# Shaping a minibinder for ATP synthase subunit delta

The target is ATP synthase subunit delta from a Marinimicrobia bacterium.

Target sequence: MRKKTLKNLTKSFYIIARDRNLEEAMYKDLKKIQLLIREIHPARRWGILTLRKNLADLIGECCESDPKLLGLFIEEIIKKDLSRHIDEIITLYKNLLYESKGFQIVNVETAFPLSDEEKKLIEKRLKEILKKDILCDYAVDKRLIGGIRVKIGELYLDLSIKNKLDKLRSSILKGVQSCQTQTLL

Starting binder: MSEEEKKYKAEANALLKELQIRLIKRGNEKMLAEIIQIVKDAGDDPEKALKELEEFEKKVDAAEQ

In silico complex, binder last:
Amino acid sequence: MRKKTLKNLTKSFYIIARDRNLEEAMYKDLKKIQLLIREIHPARRWGILTLRKNLADLIGECCESDPKLLGLFIEEIIKKDLSRHIDEIITLYKNLLYESKGFQIVNVETAFPLSDEEKKLIEKRLKEILKKDILCDYAVDKRLIGGIRVKIGELYLDLSIKNKLDKLRSSILKGVQSCQTQTLL
Amino acid sequence: MSEEEKKYKAEANALLKELQIRLIKRGNEKMLAEIIQIVKDAGDDPEKALKELEEFEKKVDAAEQ
């Protein structure tokens, strides 16, 4: 229920912003206030109420898109009790923005954070295989034991990093859709 | 609510808003998280918030140099 509401809300405001050619500016505005939104929830302490009260002035001073539209988006987030999920909302918005530019969204889960150099290698190889610009969303899942899980559209692959990209290419070229979630034992 | 408490709330809110605007415009996410934490830690004590914000202002000023 909450995930569906979050997706629908995010997509609705993305579409409105896109129709006004403000979709990139809206993304930048959301990033600017992300930390503030995350801390705004129905609390009765002066500090939190003050952060919420200042929000309209902050939007008016700092907004690149449309203060009224951004304000409505944030009000809906707070009203639906989604402010703690602002990071997910911004990720969904970013994905919509980049998909509209022809990027392939790739989700990469690892047991430990990847270095910047490891990320660059993965991204370079995926771009070569997919022949598209890519946007990688990285996440750490400590329950993975020594493995990497990669999602490209509906394709799931559970790979060690050493041999991943050749196996990934083979799966994509076969046109096989598989849901294969397997942790190394 | 005492007049002293109203004064502290007004001063703290004005300083908080000024610093938030400066930090957001500069894209300083680290210091934005710090100022949010100062406000959260102060809870319902605007005098504590004001004192900590005045000290934090010096840090923001230095970062802009």
């Amino acid at each position: 229920m909450r995930k569906k509401t979050l997706k629908n809300l995010t997509k609705s405001f993305y579409i409105i912003a896109r129709d006004r050619n403000l979709e990139e500016a809206m993304y930048k505005d959301l990033k600017k206030i992300q930390l503030l939104i995350r801390e705004i929830h129905p609390a009765r302490r002066w500090g939190i109420l003050t952060l919420r009260k200042n929000l309209a002035d902050l939007i008016g001073e700092c907004c690149e898109s449309d203060p009224k539209l951004l304000g409505l988006f944030i009000e809906e987030i707070i009203k639906k009790d989604l402010s703690r999920h602002i990071d997910e909302i911004i990720t969904l918005y970013k994905n919509l923005l980049y998909e509209s530019k022809g990027f392939q969204i790739v989700n990469v889960e690892t047991a430990f954070p990847l270095s910047d150099e490891e990320k660059k290698l993965i991204e370079k190889r995926l771009k070569e295989i997919l022949k598209k610009d890519i946007l990688c969303d990285y996440a750490v899942d400590k329950r993975l034991i020594g493995g990497i899980r990669v999602k490209i559209g509906e394709l799931y692959l559970d790979l060690s990093i050493k041999n991943k990209l050749d196996k990934l290419r083979s799966s994509i070229l076969k046109g096989v859709q598989s849901c294969q979630t397997q942790t190394l034992l | 609510m005492s007049e002293e408490e109203k004064k502290y709330k007004a001063e703290a809110n004005a300083l908080l808003k000024e610093l938030q605007i400066r930090l957001i415009k500069r894209g300083n996410e680290k210091m934005l998280a710090e100022i949010i934490q100062i406000v959260k830690d102060a809870g319902d004590d605007p005098e504590k918030a004001l004192k900590e914000l005045e000290e934090f202002e010096k840090k923001v000023d230095a970062a802009e140099q």

Every structure and every effect on binding described here is a computed estimate, plausible perhaps, but not measured.

## 1. Lysine 9 to phenylalanine

Changing lysine 9 to phenylalanine in the binder's first helix leaves the mutant about level with the start in the prediction. Both side chains rest against the target's Trp46, so an aromatic ring seems to offer little over lysine's hydrocarbon stem. A few contacts appear elsewhere, while a backbone hydrogen bond between binder Gly43 and target Gly47 disappears. The starting design remains the running best.

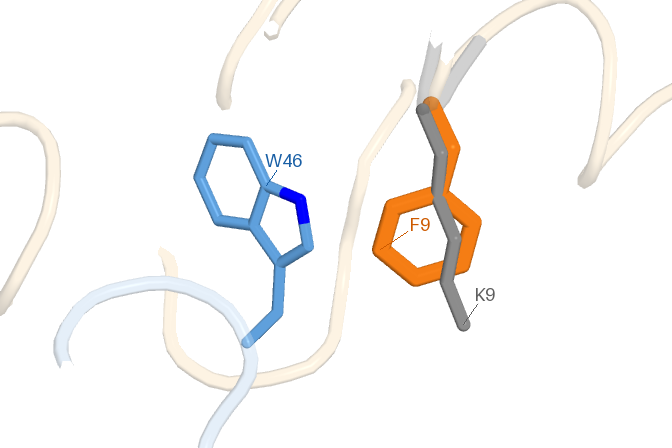
Lysine 9 to phenylalanine beside target Trp46, with the old side chain in gray, the new one in orange and the target in blue. Here and below, any dashes link polar atoms that lie close in one sampled model; the text goes by what most predictions agree on, which may be fewer bonds.

## 2. Asparagine 13 to threonine, aspartate 44 to methionine

With asparagine 13 changed to threonine and aspartate 44 to methionine, the binder comes out far behind in the prediction. Its Asn13, in helix 1, had touched target Thr50 and hydrogen-bonded to Asn54. Its loop residue Asp44 had leaned on target Arg45 and hydrogen-bonded to the backbone of Trp46. The mutant has no reliable placement on the target. Methionine is a poor stand-in for a hydrogen-bonding carboxylate, but either substitution could be responsible.

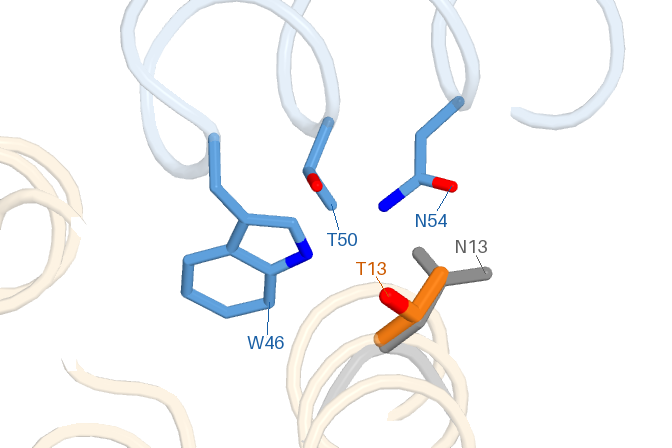
Asparagine 13 to threonine, overlaid on the earlier pose near target Trp46, Thr50 and Asn54.

## 3. Lysine 25 to leucine, leucine 32 to asparagine

The prediction puts lysine 25 to leucine, paired with leucine 32 to asparagine, far behind the running best. Binder Lys25 had formed a salt bridge with target Glu61 and touched Cys62, while Leu32, in the binder's second helix, only grazed target Lys32. Docking becomes uncertain, perhaps because the charge pair is gone, or because asparagine supports a helix less well than leucine.

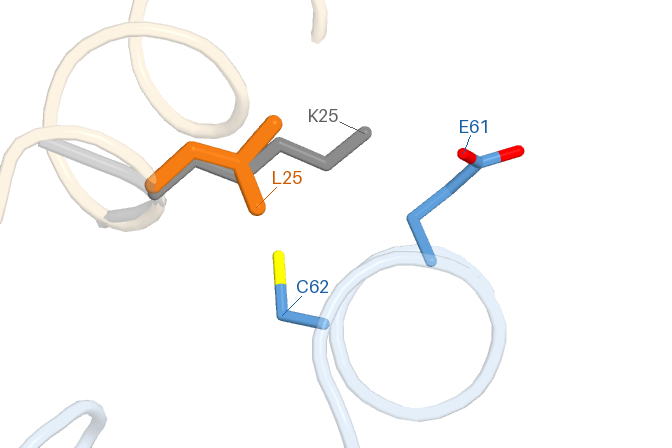
Lysine 25 to leucine, overlaid on the earlier pose beside target Glu61 and Cys62.

## 4. Glycine 43 to valine

A lone substitution, glycine 43 to valine, comes out far behind in the prediction. Binder Gly43 sits in the loop after helix 2, where its backbone had bonded to target Gly47, and the mutant finds no convincing pose. The first mutant loses that bond at no apparent cost, so a likelier explanation is that branched valine crowds the target or distorts the turn.

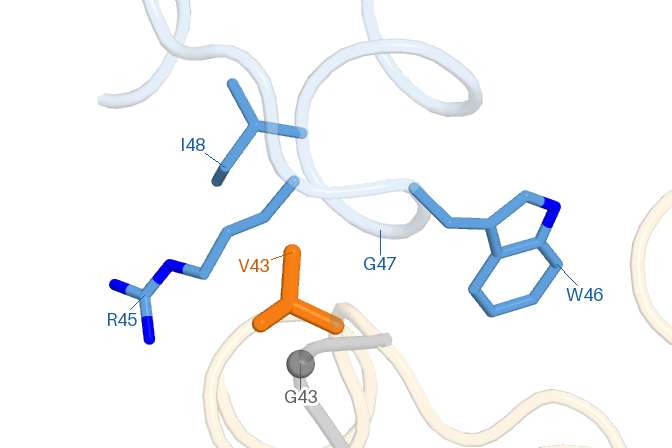
Glycine 43 to valine, overlaid on the earlier pose near target Arg45, Trp46, Gly47 and Ile48.

## 5. Isoleucine 21 to leucine, leucine 32 to arginine

Combining isoleucine 21 to leucine with leucine 32 to arginine drops the design far behind in the prediction. Ile21, on the binder's first helix, had nestled against target Leu58 and Glu61. The new arrangement is too uncertain to read. Arginine would bring positive charge near target Lys32, though the changed shape at binder position 21 may also matter.

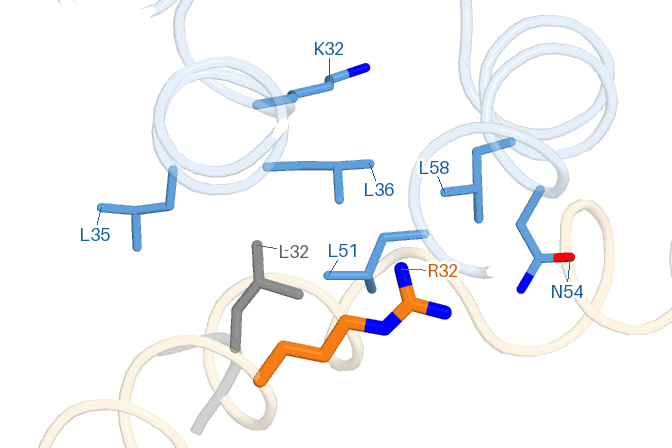
Leucine 32 to arginine, overlaid on the earlier pose with target residues including Lys32, Leu35 and Leu36.

## 6. Lysine 9 to glutamate, asparagine 13 to serine

The mutant carrying lysine 9 to glutamate and asparagine 13 to serine comes out ahead in the prediction and becomes the running best. Binder Glu9 still lies against target Trp46, and Ser13 keeps the hydrogen bond to target Asn54 while giving up the packing against Thr50. Binder Val39 also loses touch with target Leu51. These contacts do not explain the gain, and neither substitution can be credited alone.

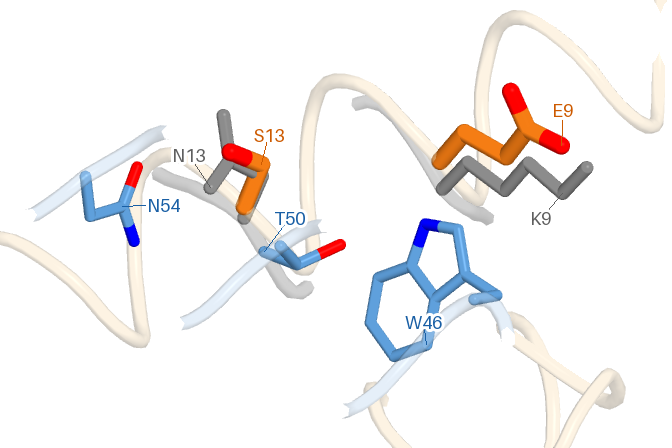
Lysine 9 to glutamate and asparagine 13 to serine, with target Trp46, Thr50 and Asn54.

## 7. Leucines 16 and 32 to phenylalanine

Changing both leucine 16 and leucine 32 to phenylalanine lands far behind the new running best in the prediction. Binder Leu16 had only brushed target Thr50, Leu51 and Asn54, and binder Leu32 had skimmed target Lys32 and Leu35. Light contact need not mean spare room: the mutant has no dependable pose, possibly because one or both rings are too bulky.

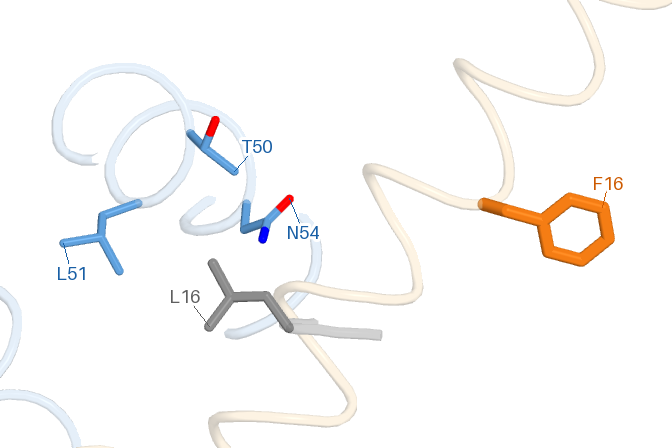
Leucine 16 to phenylalanine, overlaid on the earlier pose near target Thr50, Leu51 and Asn54.

## 8. Alanine 12 to glutamine, aspartate 44 to serine

Alanine 12 to glutamine, together with aspartate 44 to serine, comes out far behind in the prediction. Binder Ala12 had sat directly against target Trp46. Binder Asp44 had bonded to that tryptophan's backbone and formed a salt bridge with target Arg45. The mutant cannot be placed with confidence. Glutamine may be too long for alanine's niche, and serine cannot supply aspartate's charge.

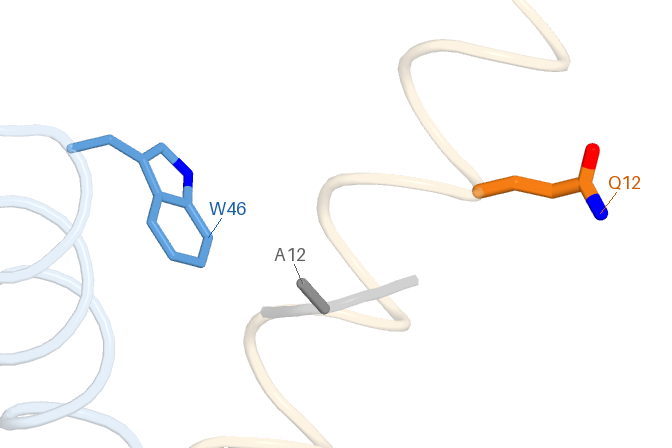
Alanine 12 to glutamine, overlaid on the earlier pose beside target Trp46.

## 9. Serine 13 to aspartate, isoleucine 21 to methionine

In the prediction, serine 13 to aspartate plus isoleucine 21 to methionine falls far behind. Binder Ser13 had hydrogen-bonded to target Asn54, and Ile21 had covered target Leu58 and Glu61, but no trustworthy complex emerges for the mutant. Partly burying a charge could be costly, as could trading a compact branched side chain for a flexible one.

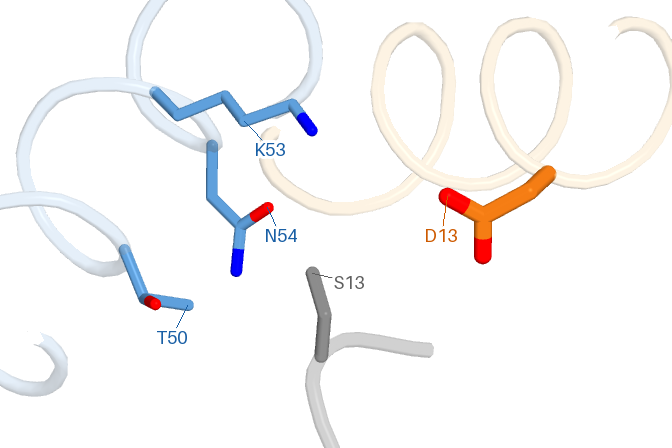
Serine 13 to aspartate, overlaid on the earlier pose near target Thr50, Lys53 and Asn54.

## 10. Glutamine 20 to arginine, arginine 26 to alanine

Changing glutamine 20 to arginine and arginine 26 to alanine moves the design ahead in the prediction, and both helix 1 substitutions join the running best. Where binder Gln20 had touched only target Leu58, Arg20 reaches target Leu36, Leu51 and Leu58. Arginine's long stem plausibly suits this greasy patch. Binder position 26 has no lasting target contact before or after, although alanine could help by stabilizing the helix.

Elsewhere, binder Lys25 gains packing against target Glu61, and binder Leu32 against target Leu36. The binder's loop region loosens: Gly43, Asp44 and Pro46 each lose a contact, with target Gly47, Arg45 and Trp46 respectively.

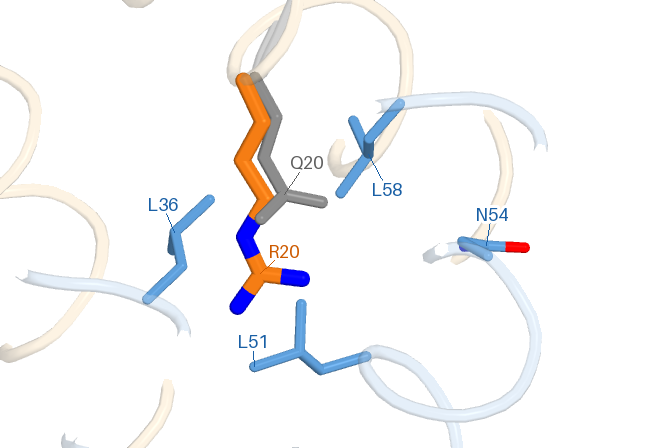
Glutamine 20 to arginine, with target Leu36, Leu51, Asn54 and Leu58.

## 11. Glutamate 9 to glutamine, lysine 17 to methionine

Glutamate 9 to glutamine and lysine 17 to methionine together leave the mutant far behind in the prediction. Binder Glu9 had rested on target Trp46, while Lys17 lay along target Asn54 and formed a salt bridge with Asp57. The docking is now unresolved. Since position 9 has accepted quite different side chains, the missing salt bridge is the likelier cause, though it is not tested alone.

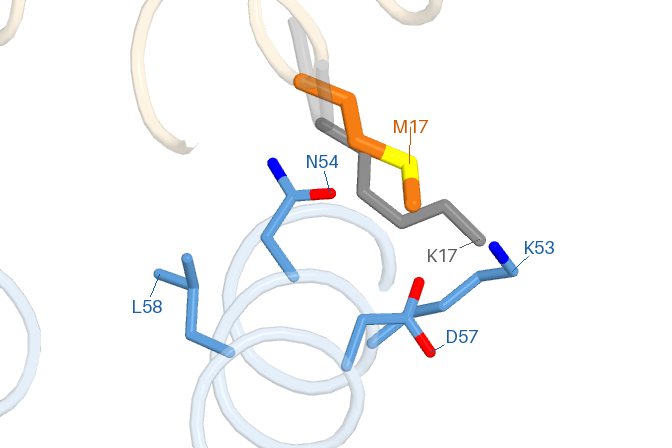
Lysine 17 to methionine, with target Lys53, Asn54, Asp57 and Leu58.

## 12. Isoleucine 21 to lysine, glutamate 54 to lysine

The prediction places isoleucine 21 to lysine, combined with glutamate 54 to lysine, far behind the running best. Binder Ile21 had fitted against target Leu58, Glu61 and Cys62, whereas binder Glu54, in helix 3, had no regular partner on the target. No credible pose remains. Lysine may suit the partly nonpolar site poorly despite the nearby glutamate, and the charge reversal in helix 3 could contribute.

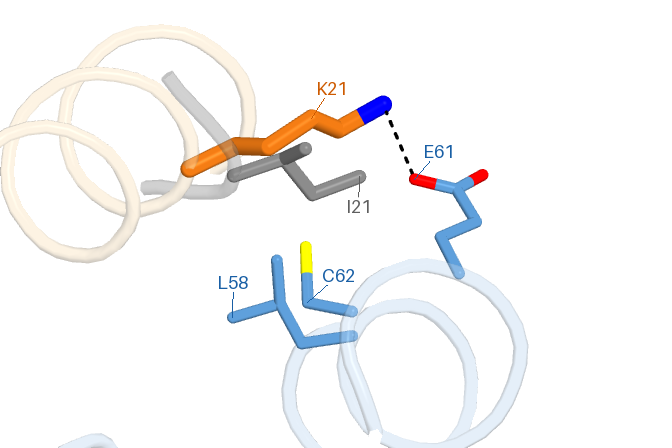
Isoleucine 21 to lysine, with target Leu58, Glu61 and Cys62.

## 13. Proline 46 to valine

With proline 46 changed to valine, the binder comes out ahead in the prediction, making this the running best. The binder's Pro46, in helix 3, had no longer been in steady contact with the target. Val46 restores packing against the target's Trp46, and binder Ser13 gains a hydrogen bond to target Thr50. A small hydrophobic side chain meeting the broad indole ring probably accounts for some of the benefit.

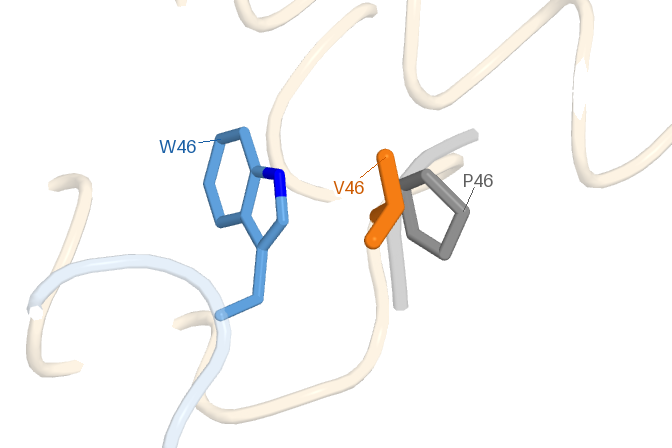
Binder proline 46 to valine, beside target Trp46.

## 14. Methionine 1 to proline, lysine 7 to arginine

Methionine 1 to proline with lysine 7 to arginine comes out about even in the prediction, so neither is kept. Both positions lie near the binder's N-terminus and make no sustained target contact in either form, which fits the lack of change.

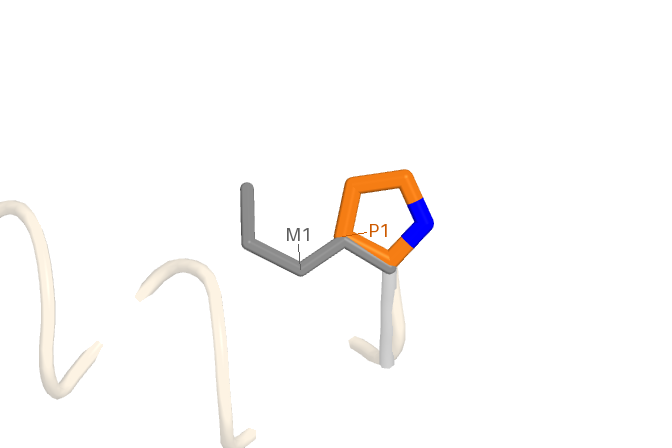
Methionine 1 to proline, with no target residue close enough to draw.

## 15. Glutamate 4 to leucine

Changing glutamate 4 to leucine sends the mutant far behind in the prediction. Neither side chain, early in the binder's first helix, steadily touches the target, so the contacts leave this result unexplained.

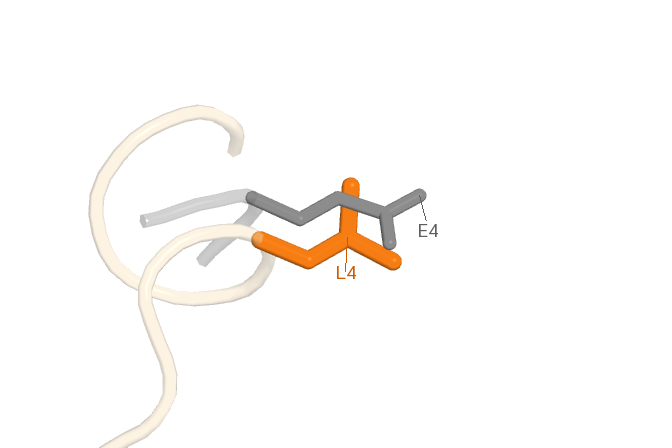
Glutamate 4 to leucine, with no target residue near enough to show.

## What this target wants from a binder

The overall best is mutant 13, which comes out far ahead of the start in the prediction and has a confidently modelled interface. It carries lysine 9 to glutamate, asparagine 13 to serine, glutamine 20 to arginine, arginine 26 to alanine and proline 46 to valine.

Final binder: MSEEEKKYEAEASALLKELRIRLIKAGNEKMLAEIIQIVKDAGDDVEKALKELEEFEKKVDAAEQ

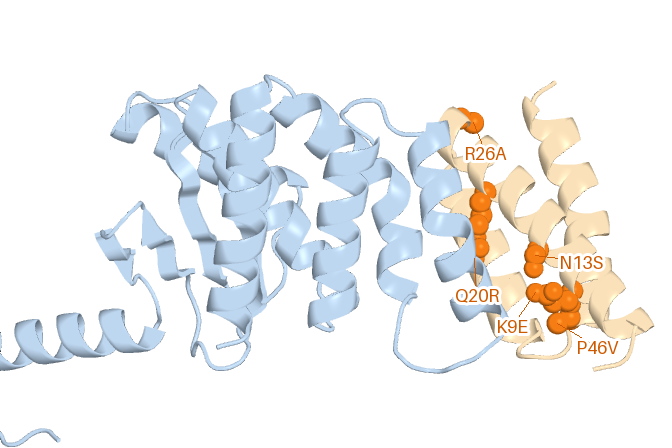
The final complex, with the target in pale blue, the binder in pale orange and side chains that differ from the start as orange spheres.

The predictions favor surrounding target Trp46 with compact nonpolar side chains: binder Ala12, Val39, Val46 and Ala49, joined by Glu9. Hydrogen bonds complete this site, from binder Ser13 to target Trp46 and Thr50, and from binder Asp44 to the tryptophan's backbone.

They also favor aliphatic cover for the target's Leu35, Leu36, Leu51, Leu58 and Cys62, supplied by binder Ile21, Ile24, Leu32, Ile36 and the long Arg20. Positive charges meet the acidic residues alongside, with binder Lys17, Lys25 and Lys40 pairing with target Asp57, Glu61 and Glu39 respectively.

The clearest things to avoid in the binder are valine at Gly43 and, for unclear reasons, leucine at Glu4. Every mutant that replaces binder Ala12, Leu16, Lys17, Ile21, Lys25, Leu32 or Asp44 also falls far behind, as do those with threonine or aspartate at position 13, though each carries a second substitution that may share the blame. On balance, the predictions favor keeping the salt bridges, the loop glycine and the existing aliphatic shapes, while extending contact with the target's leucine patch and tryptophan.